# Side-chain substitutions in a minibinder against a SecDF P1 head subdomain

How can a small helical protein grip a surface that mixes greasy side chains, charged groups and exposed backbone? It must cover the nonpolar parts while supplying partners for the polar groups it takes away from water. That is the problem posed by this site on a SecDF P1 head subdomain-containing protein from Bacteroidales. All structures and outcomes here are predictions, with no affinity measurements behind them.

Target sequence, possibly one domain of the protein: MKRIRISIIACLILGACSSVHRVNGWYPVTDEPDNRIEGKAIVTTEDFDIATLDTVFYPDMAVIEGRLKADKLQKWADATESRIGKRIGFVFKDSVIMSPTINCRIESGSFTINSEDRNLILEIYNSLNNSSE

Starting binder, 69 residues: DDFEKIEFDDGGSFLEFVKKLGRYLEKRKGEKALEAFRRFLRDEIRDSALDKKKVFKRAKKFVREYLSQ

The predicted pose of the binder on its target:
Amino acid sequence: MKRIRISIIACLILGACSSVHRVNGWYPVTDEPDNRIEGKAIVTTEDFDIATLDTVFYPDMAVIEGRLKADKLQKWADATESRIGKRIGFVFKDSVIMSPTINCRIESGSFTINSEDRNLILEIYNSLNNSSE
Amino acid sequence: DDFEKIEFDDGGSFLEFVKKLGRYLEKRKGEKALEAFRRFLRDEIRDSALDKKKVFKRAKKFVREYLSQ
Repeated sequence: MKRIRISIIACLILGACSSVHRVNGWYPVTDEPDNRIEGKAIVTTEDFDIATLDTVFYPDMAVIEGRLKADKLQKWADATESRIGKRIGFVFKDSVIMSPTINCRIESGSFTINSEDRNLILEIYNSLNNSSE
Repeated sequence: DDFEKIEFDDGGSFLEFVKKLGRYLEKRKGEKALEAFRRFLRDEIRDSALDKKKVFKRAKKFVREYLSQ
């Protein structure tokens, strides 16, 4: 009797263990071929101020043109400067979608998220609109 | 003269800028020129997604050279 009660409680506790996912955002990543995420997000999608979708202008590529909130520009500029010659990648649902190499300090906070997978870009864009408050 | 007035400010929309360049090029050199420009930009953005100033400089150079043919 007591052992059965304990088992029921343990199953409920296990049911409360959810998967842990990284917040979506821009992360440091390793060089190819590994493309591993190297720590904490530099900025997250909550730090995005504006995001505009284009599926028409660029042949065979969908693009989100985005910009960071003003209070994140200093952090972004410092991170891009410290990572010159290294990569920063956009992570969505624990996957690195793209990981451009950083060639200079970037002060504007402008970025693009692009892929030949149009459905992926639409999914990312929709997630940005649903989380804005 | 009018071409040189097409400028990109980092605070503005890069897409609106490149569309303006594209319209300028198409009006003078036709639809095939615009298609070449759009393909050029796709490759540049794919490779330089975070460096808009560099892409801007290369985009304007591409159009300038195309116009001089």

Each mutant adds one substitution to the running best, initially the starting design, and is compared with it.

## D10P

The binder's Asp10 lies in a loop, against target Ser108. With proline here, the prediction is about level. Pro10 gives up that contact and makes a backbone hydrogen bond to target Arg67, perhaps an even trade. Aspartate stays.

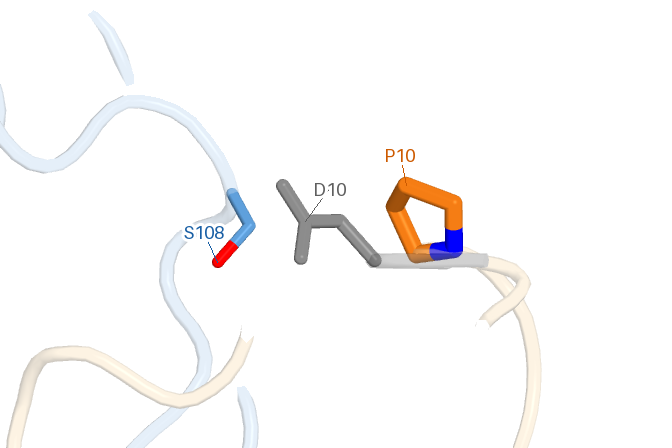
D10P near target Ser108, with the old side chain gray, the new one orange and target residues blue. Dashes in these pictures mark polar contacts in a single prediction; the description keeps to bonds found in a majority of the models.

## R46Q

Arg46, in the binder's second helix, only grazes target Met61, Asn114 and Glu116. The calculation is indifferent to glutamine. Gln46 rests on Met61, but the position seems too peripheral to matter, and arginine remains.

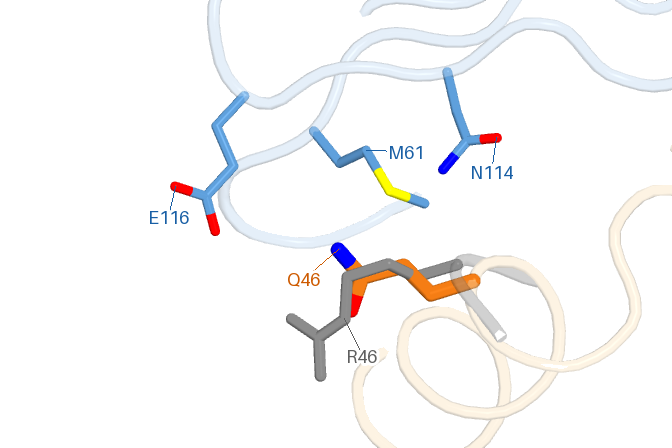
R46Q with target Met61, Asn114 and Glu116.

## K19Y

In the first helix, binder Lys19 lies against target Phe57. The tyrosine mutant ties with the running best and is set aside. Tyr19 keeps that contact and hydrogen-bonds to target Asp54, while binder Leu15 leaves Phe57 for target Thr52 and Glu65. Gains and losses may cancel.

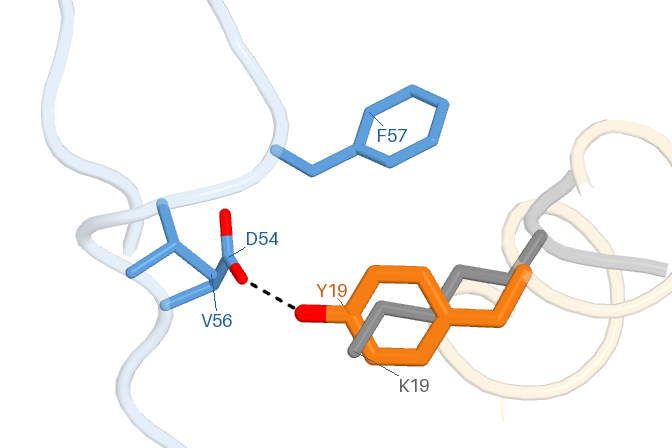
K19Y with target Asp54, Val56 and Phe57.

## A49G

Binder Ala49, in the loop after the second helix, touches target Thr112 and hydrogen-bonds to it through the backbone. Glycine leaves the prediction essentially unchanged and is not kept. One backbone bond survives, and binder Asp51 reaches target Cys104, possibly offsetting the lost contacts.

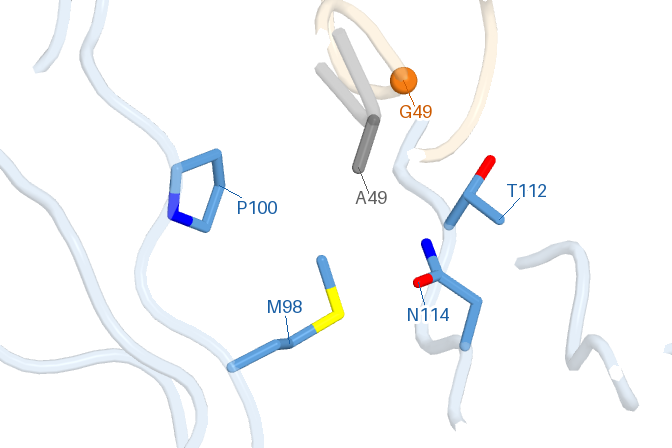
A49G with target Met98, Pro100, Thr112 and Asn114.

## A49P

Proline now replaces the same alanine beside target Thr112. This mutant comes out far ahead in the prediction and becomes the running best. Pro49 keeps a backbone-to-backbone bond with Thr112 and also reaches target Met98 and Pro100, while binder Asp10 gains a hydrogen bond to target Ser108. The ring probably covers nonpolar surface that alanine and glycine cannot, and may stiffen the loop in a suitable shape.

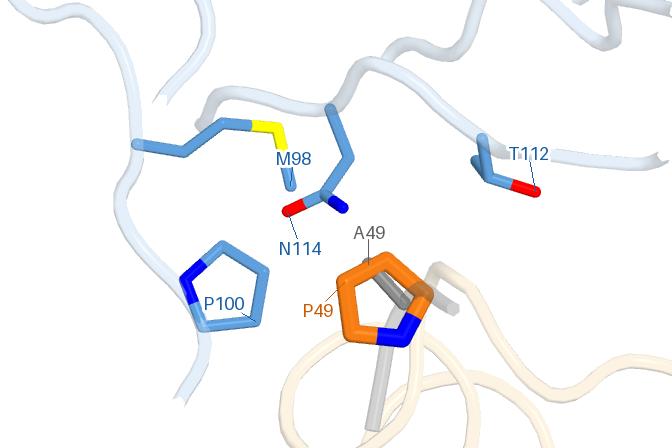
A49P with target Met98, Pro100, Thr112 and Asn114.

## R38I

From the second helix, binder Arg38 hydrogen-bonds to the backbone of target Val56 and Phe57 and leans on Phe57 and Pro59. Isoleucine is disfavored by the calculation, so arginine stays. Ile38 touches target Phe57 and Tyr58, but its hydrocarbon side chain cannot donate hydrogen bonds, a likely cause of the setback. Binder Val18 also loses touch with Phe57, and binder Lys52 loses its bond to target Thr112.

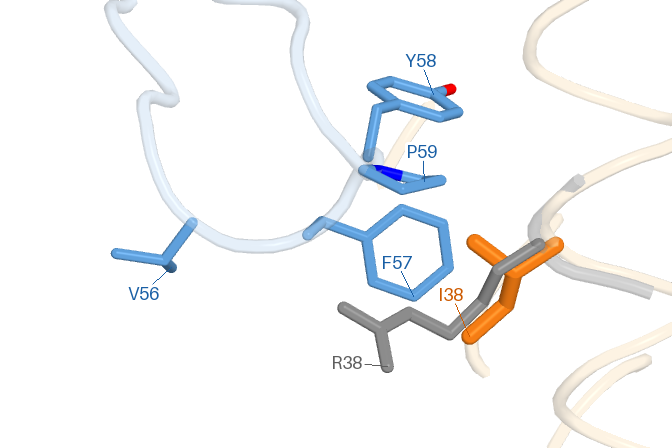
R38I with target Val56, Phe57, Tyr58 and Pro59.

## L50D

The binder's loop residue Leu50 nestles among target Trp26, Trp76, Pro100 and Phe111. Aspartate comes out behind in the prediction and is dropped. Asp50 sits instead by target Ile102 and Asn103, hydrogen-bonding to the latter, and binder Pro49 loses its backbone pairing with target Thr112. A carboxylate is costly to bury, and its new bonds apparently do not make up for vacating the hydrophobic pocket.

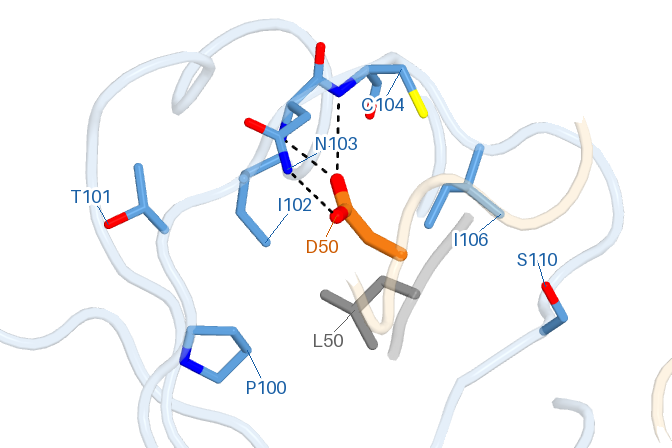
L50D with target Pro100, Ile102, Asn103 and neighboring residues.

## R42Q

Arg42, in the binder's second helix, spans target Tyr58, Pro59 and Met61, bonds to the backbone of Pro59 and Asp60, and forms a salt bridge with Glu116. Glutamine makes little difference to the calculation and is not adopted. Gln42 hydrogen-bonds to Asp60, and binder Arg39 picks up a salt bridge to that same target residue. This polar network seems able to rearrange cheaply.

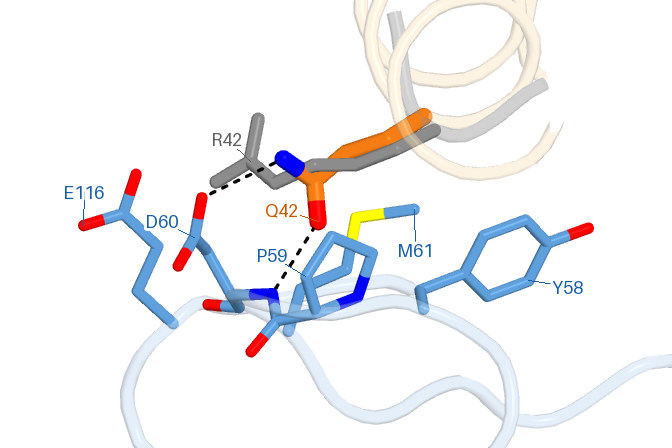
R42Q with target Tyr58, Pro59, Asp60, Met61 and Glu116.

## F14Y

Binder Phe14, in the first helix, uses its backbone to hydrogen-bond to target Glu65. The calculation disfavors tyrosine, and phenylalanine remains. The Glu65 bond persists, so this residue's own contacts do not explain the result. Binder Asp10, Leu15 and Lys52 each lose an interaction, which suggests that the added hydroxyl may shift how the binder sits.

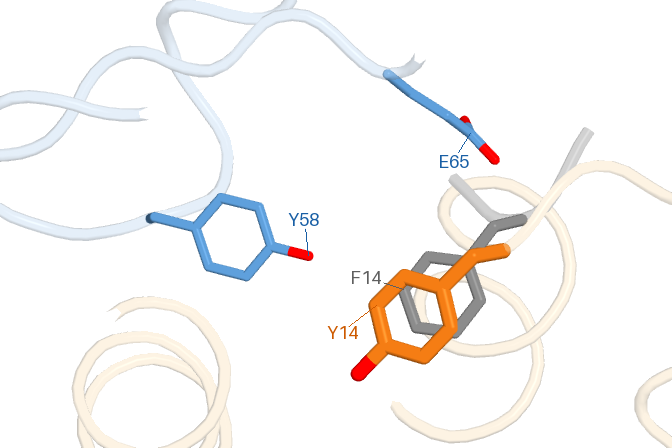
F14Y with target Tyr58 and Glu65.

## K52L

In the third helix, binder Lys52 touches target Ser110 and hydrogen-bonds to Thr112. Leucine is favored by the calculation and joins Pro49 in the running best. Leu52 lies across target Ser110, Phe111 and Thr112, plausibly covering this strand without the cost of desolvating a charge. Adjustments elsewhere may contribute: binder Asp10 bonds to Ser110, and binder Ile45 gains target Val63 and Asn114, although it and Pro49 no longer rest against Thr112.

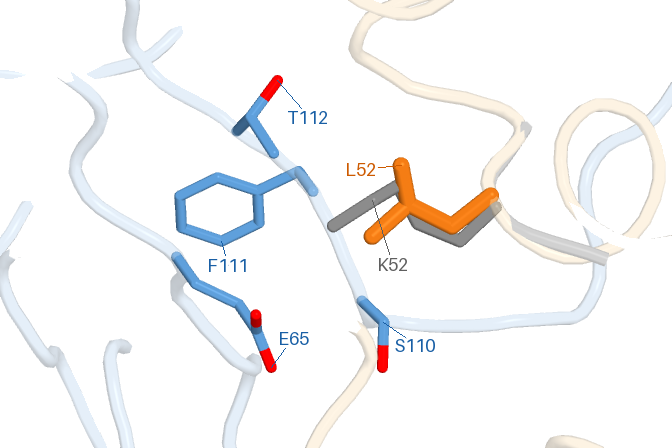
K52L with target Glu65, Ser110, Phe111 and Thr112.

## R39K

Arg39, in the binder's second helix, just brushes target Pro59. Lysine is neutral in the prediction and is not retained. It keeps the charge and is equally remote from the target.

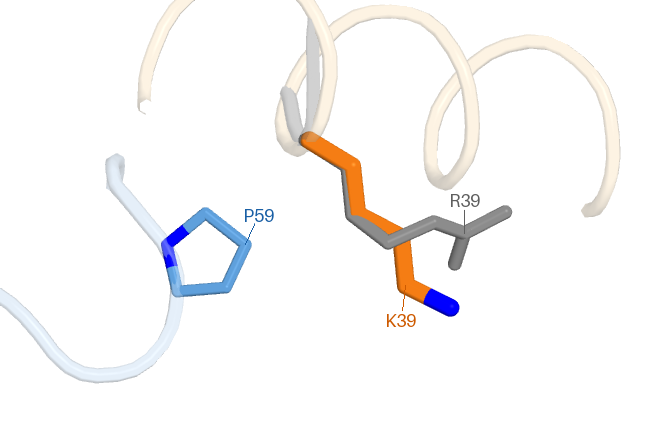
R39K with target Pro59.

## G11N

The binder's loop residue Gly11 has only a glancing contact with target Arg67. Asparagine comes out neither ahead nor behind. The added amide finds no firm partner on the target, and glycine stays.

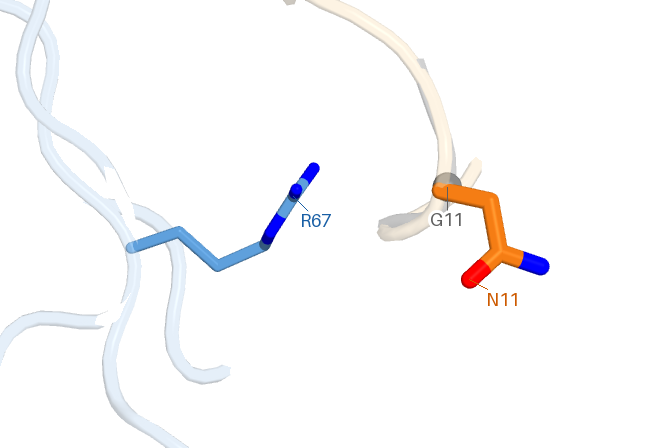
G11N with target Arg67.

## R46K

In the running best, binder Arg46 skims target Met61 and Asn114. The lysine mutant draws level in the prediction and is left aside. Lys46 forms a salt bridge with target Glu116, while binder Leu50 loses contact with target Phe111. An ion pair at the rim may be worth little because water competes for both charges.

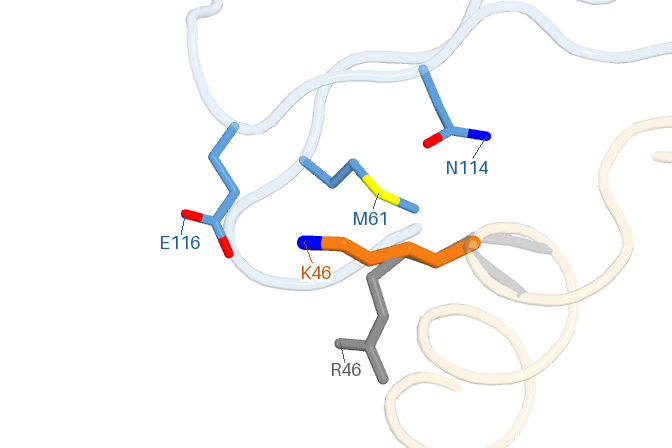
R46K with target Met61, Asn114 and Glu116.

## R39H

Histidine replaces binder Arg39, which hardly reaches target Pro59. The calculation shows no real preference, so arginine remains. His39 settles against Pro59, and binder Leu50 again slips from target Phe111. As with lysine, little seems to depend on this edge position.

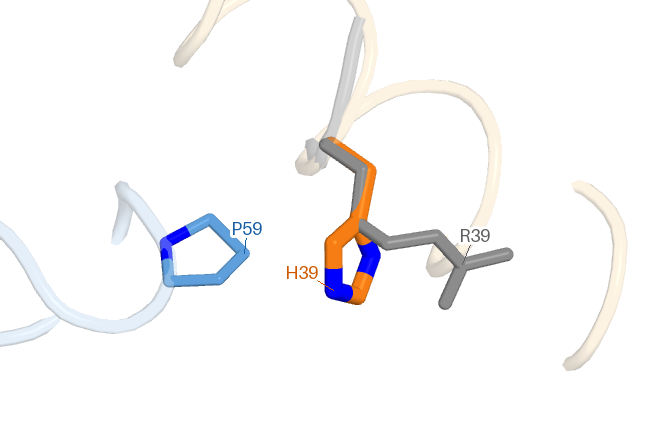
R39H with target Pro59.

## P49Y

Binder Pro49 covers target Met98 and Pro100 and bonds to Thr112 through its backbone. Tyrosine falls behind in the prediction, and proline stays. Tyr49 loses all these interactions, touching and hydrogen-bonding to target Asn103 instead, while binder Asp51 meets target Ile106. Alanine, glycine and proline all bond to Thr112, so tyrosine may be too bulky to let the loop sit there.

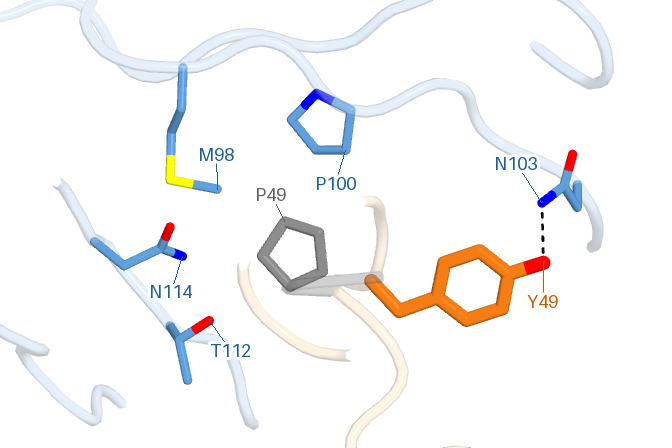
P49Y with target Met98, Pro100, Asn103, Thr112 and Asn114.

## I45V

Ile45, in the binder's second helix, contacts target Tyr58, Met61 and Val63, and its backbone bonds to Asn114. Valine performs about equally in the calculation and is not carried forward. Val45 trades Val63 for target Thr112 and keeps the rest, suggesting that either branched side chain fits.

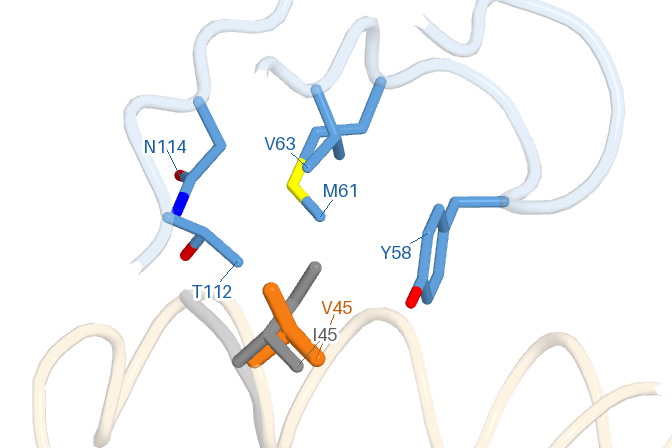
I45V with target Tyr58, Met61, Val63, Thr112 and Asn114.

## What this target wants from a binder

The best design carries A49P and K52L. It comes out far ahead of the start in the prediction, with a confidently modelled interface.

Final sequence: DDFEKIEFDDGGSFLEFVKKLGRYLEKRKGEKALEAFRRFLRDEIRDSPLDLKKVFKRAKKFVREYLSQ

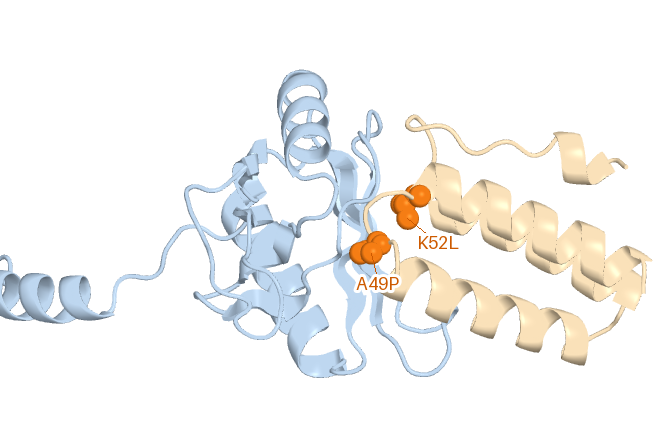
The final complex, with the target pale blue, the binder pale orange and the substituted side chains as orange spheres.

The predictions favor a compact nonpolar cluster around the binder's loop between its second and third helices. Proline at 49 covers target Met98 and Pro100 while pairing with the Thr112 backbone. Leucine at 50 fills the pocket of target Trp26, Trp76, Ile88, Pro100 and Phe111, and leucine at 52 covers the adjoining strand.

A second patch, around target Phe57 and Tyr58, is met by binder Leu15, Val18 and Leu41, none tested by substitution, and by isoleucine or valine at 45. Beside it, the predictions favor arginine at 38, which can donate hydrogen bonds to the target backbone. Binder residues 13 to 15 hydrogen-bond to target Glu65, with phenylalanine preferred over tyrosine at 14.

Binder positions 10, 11, 19, 39, 42 and 46 tolerate the substitutions tried, and new polar contacts there bring no clear predicted gain. The calculation argues against aspartate in the Leu50 pocket, a bulky ring at 49, and trading away the hydrogen bonds of Arg38 for a purely hydrophobic side chain.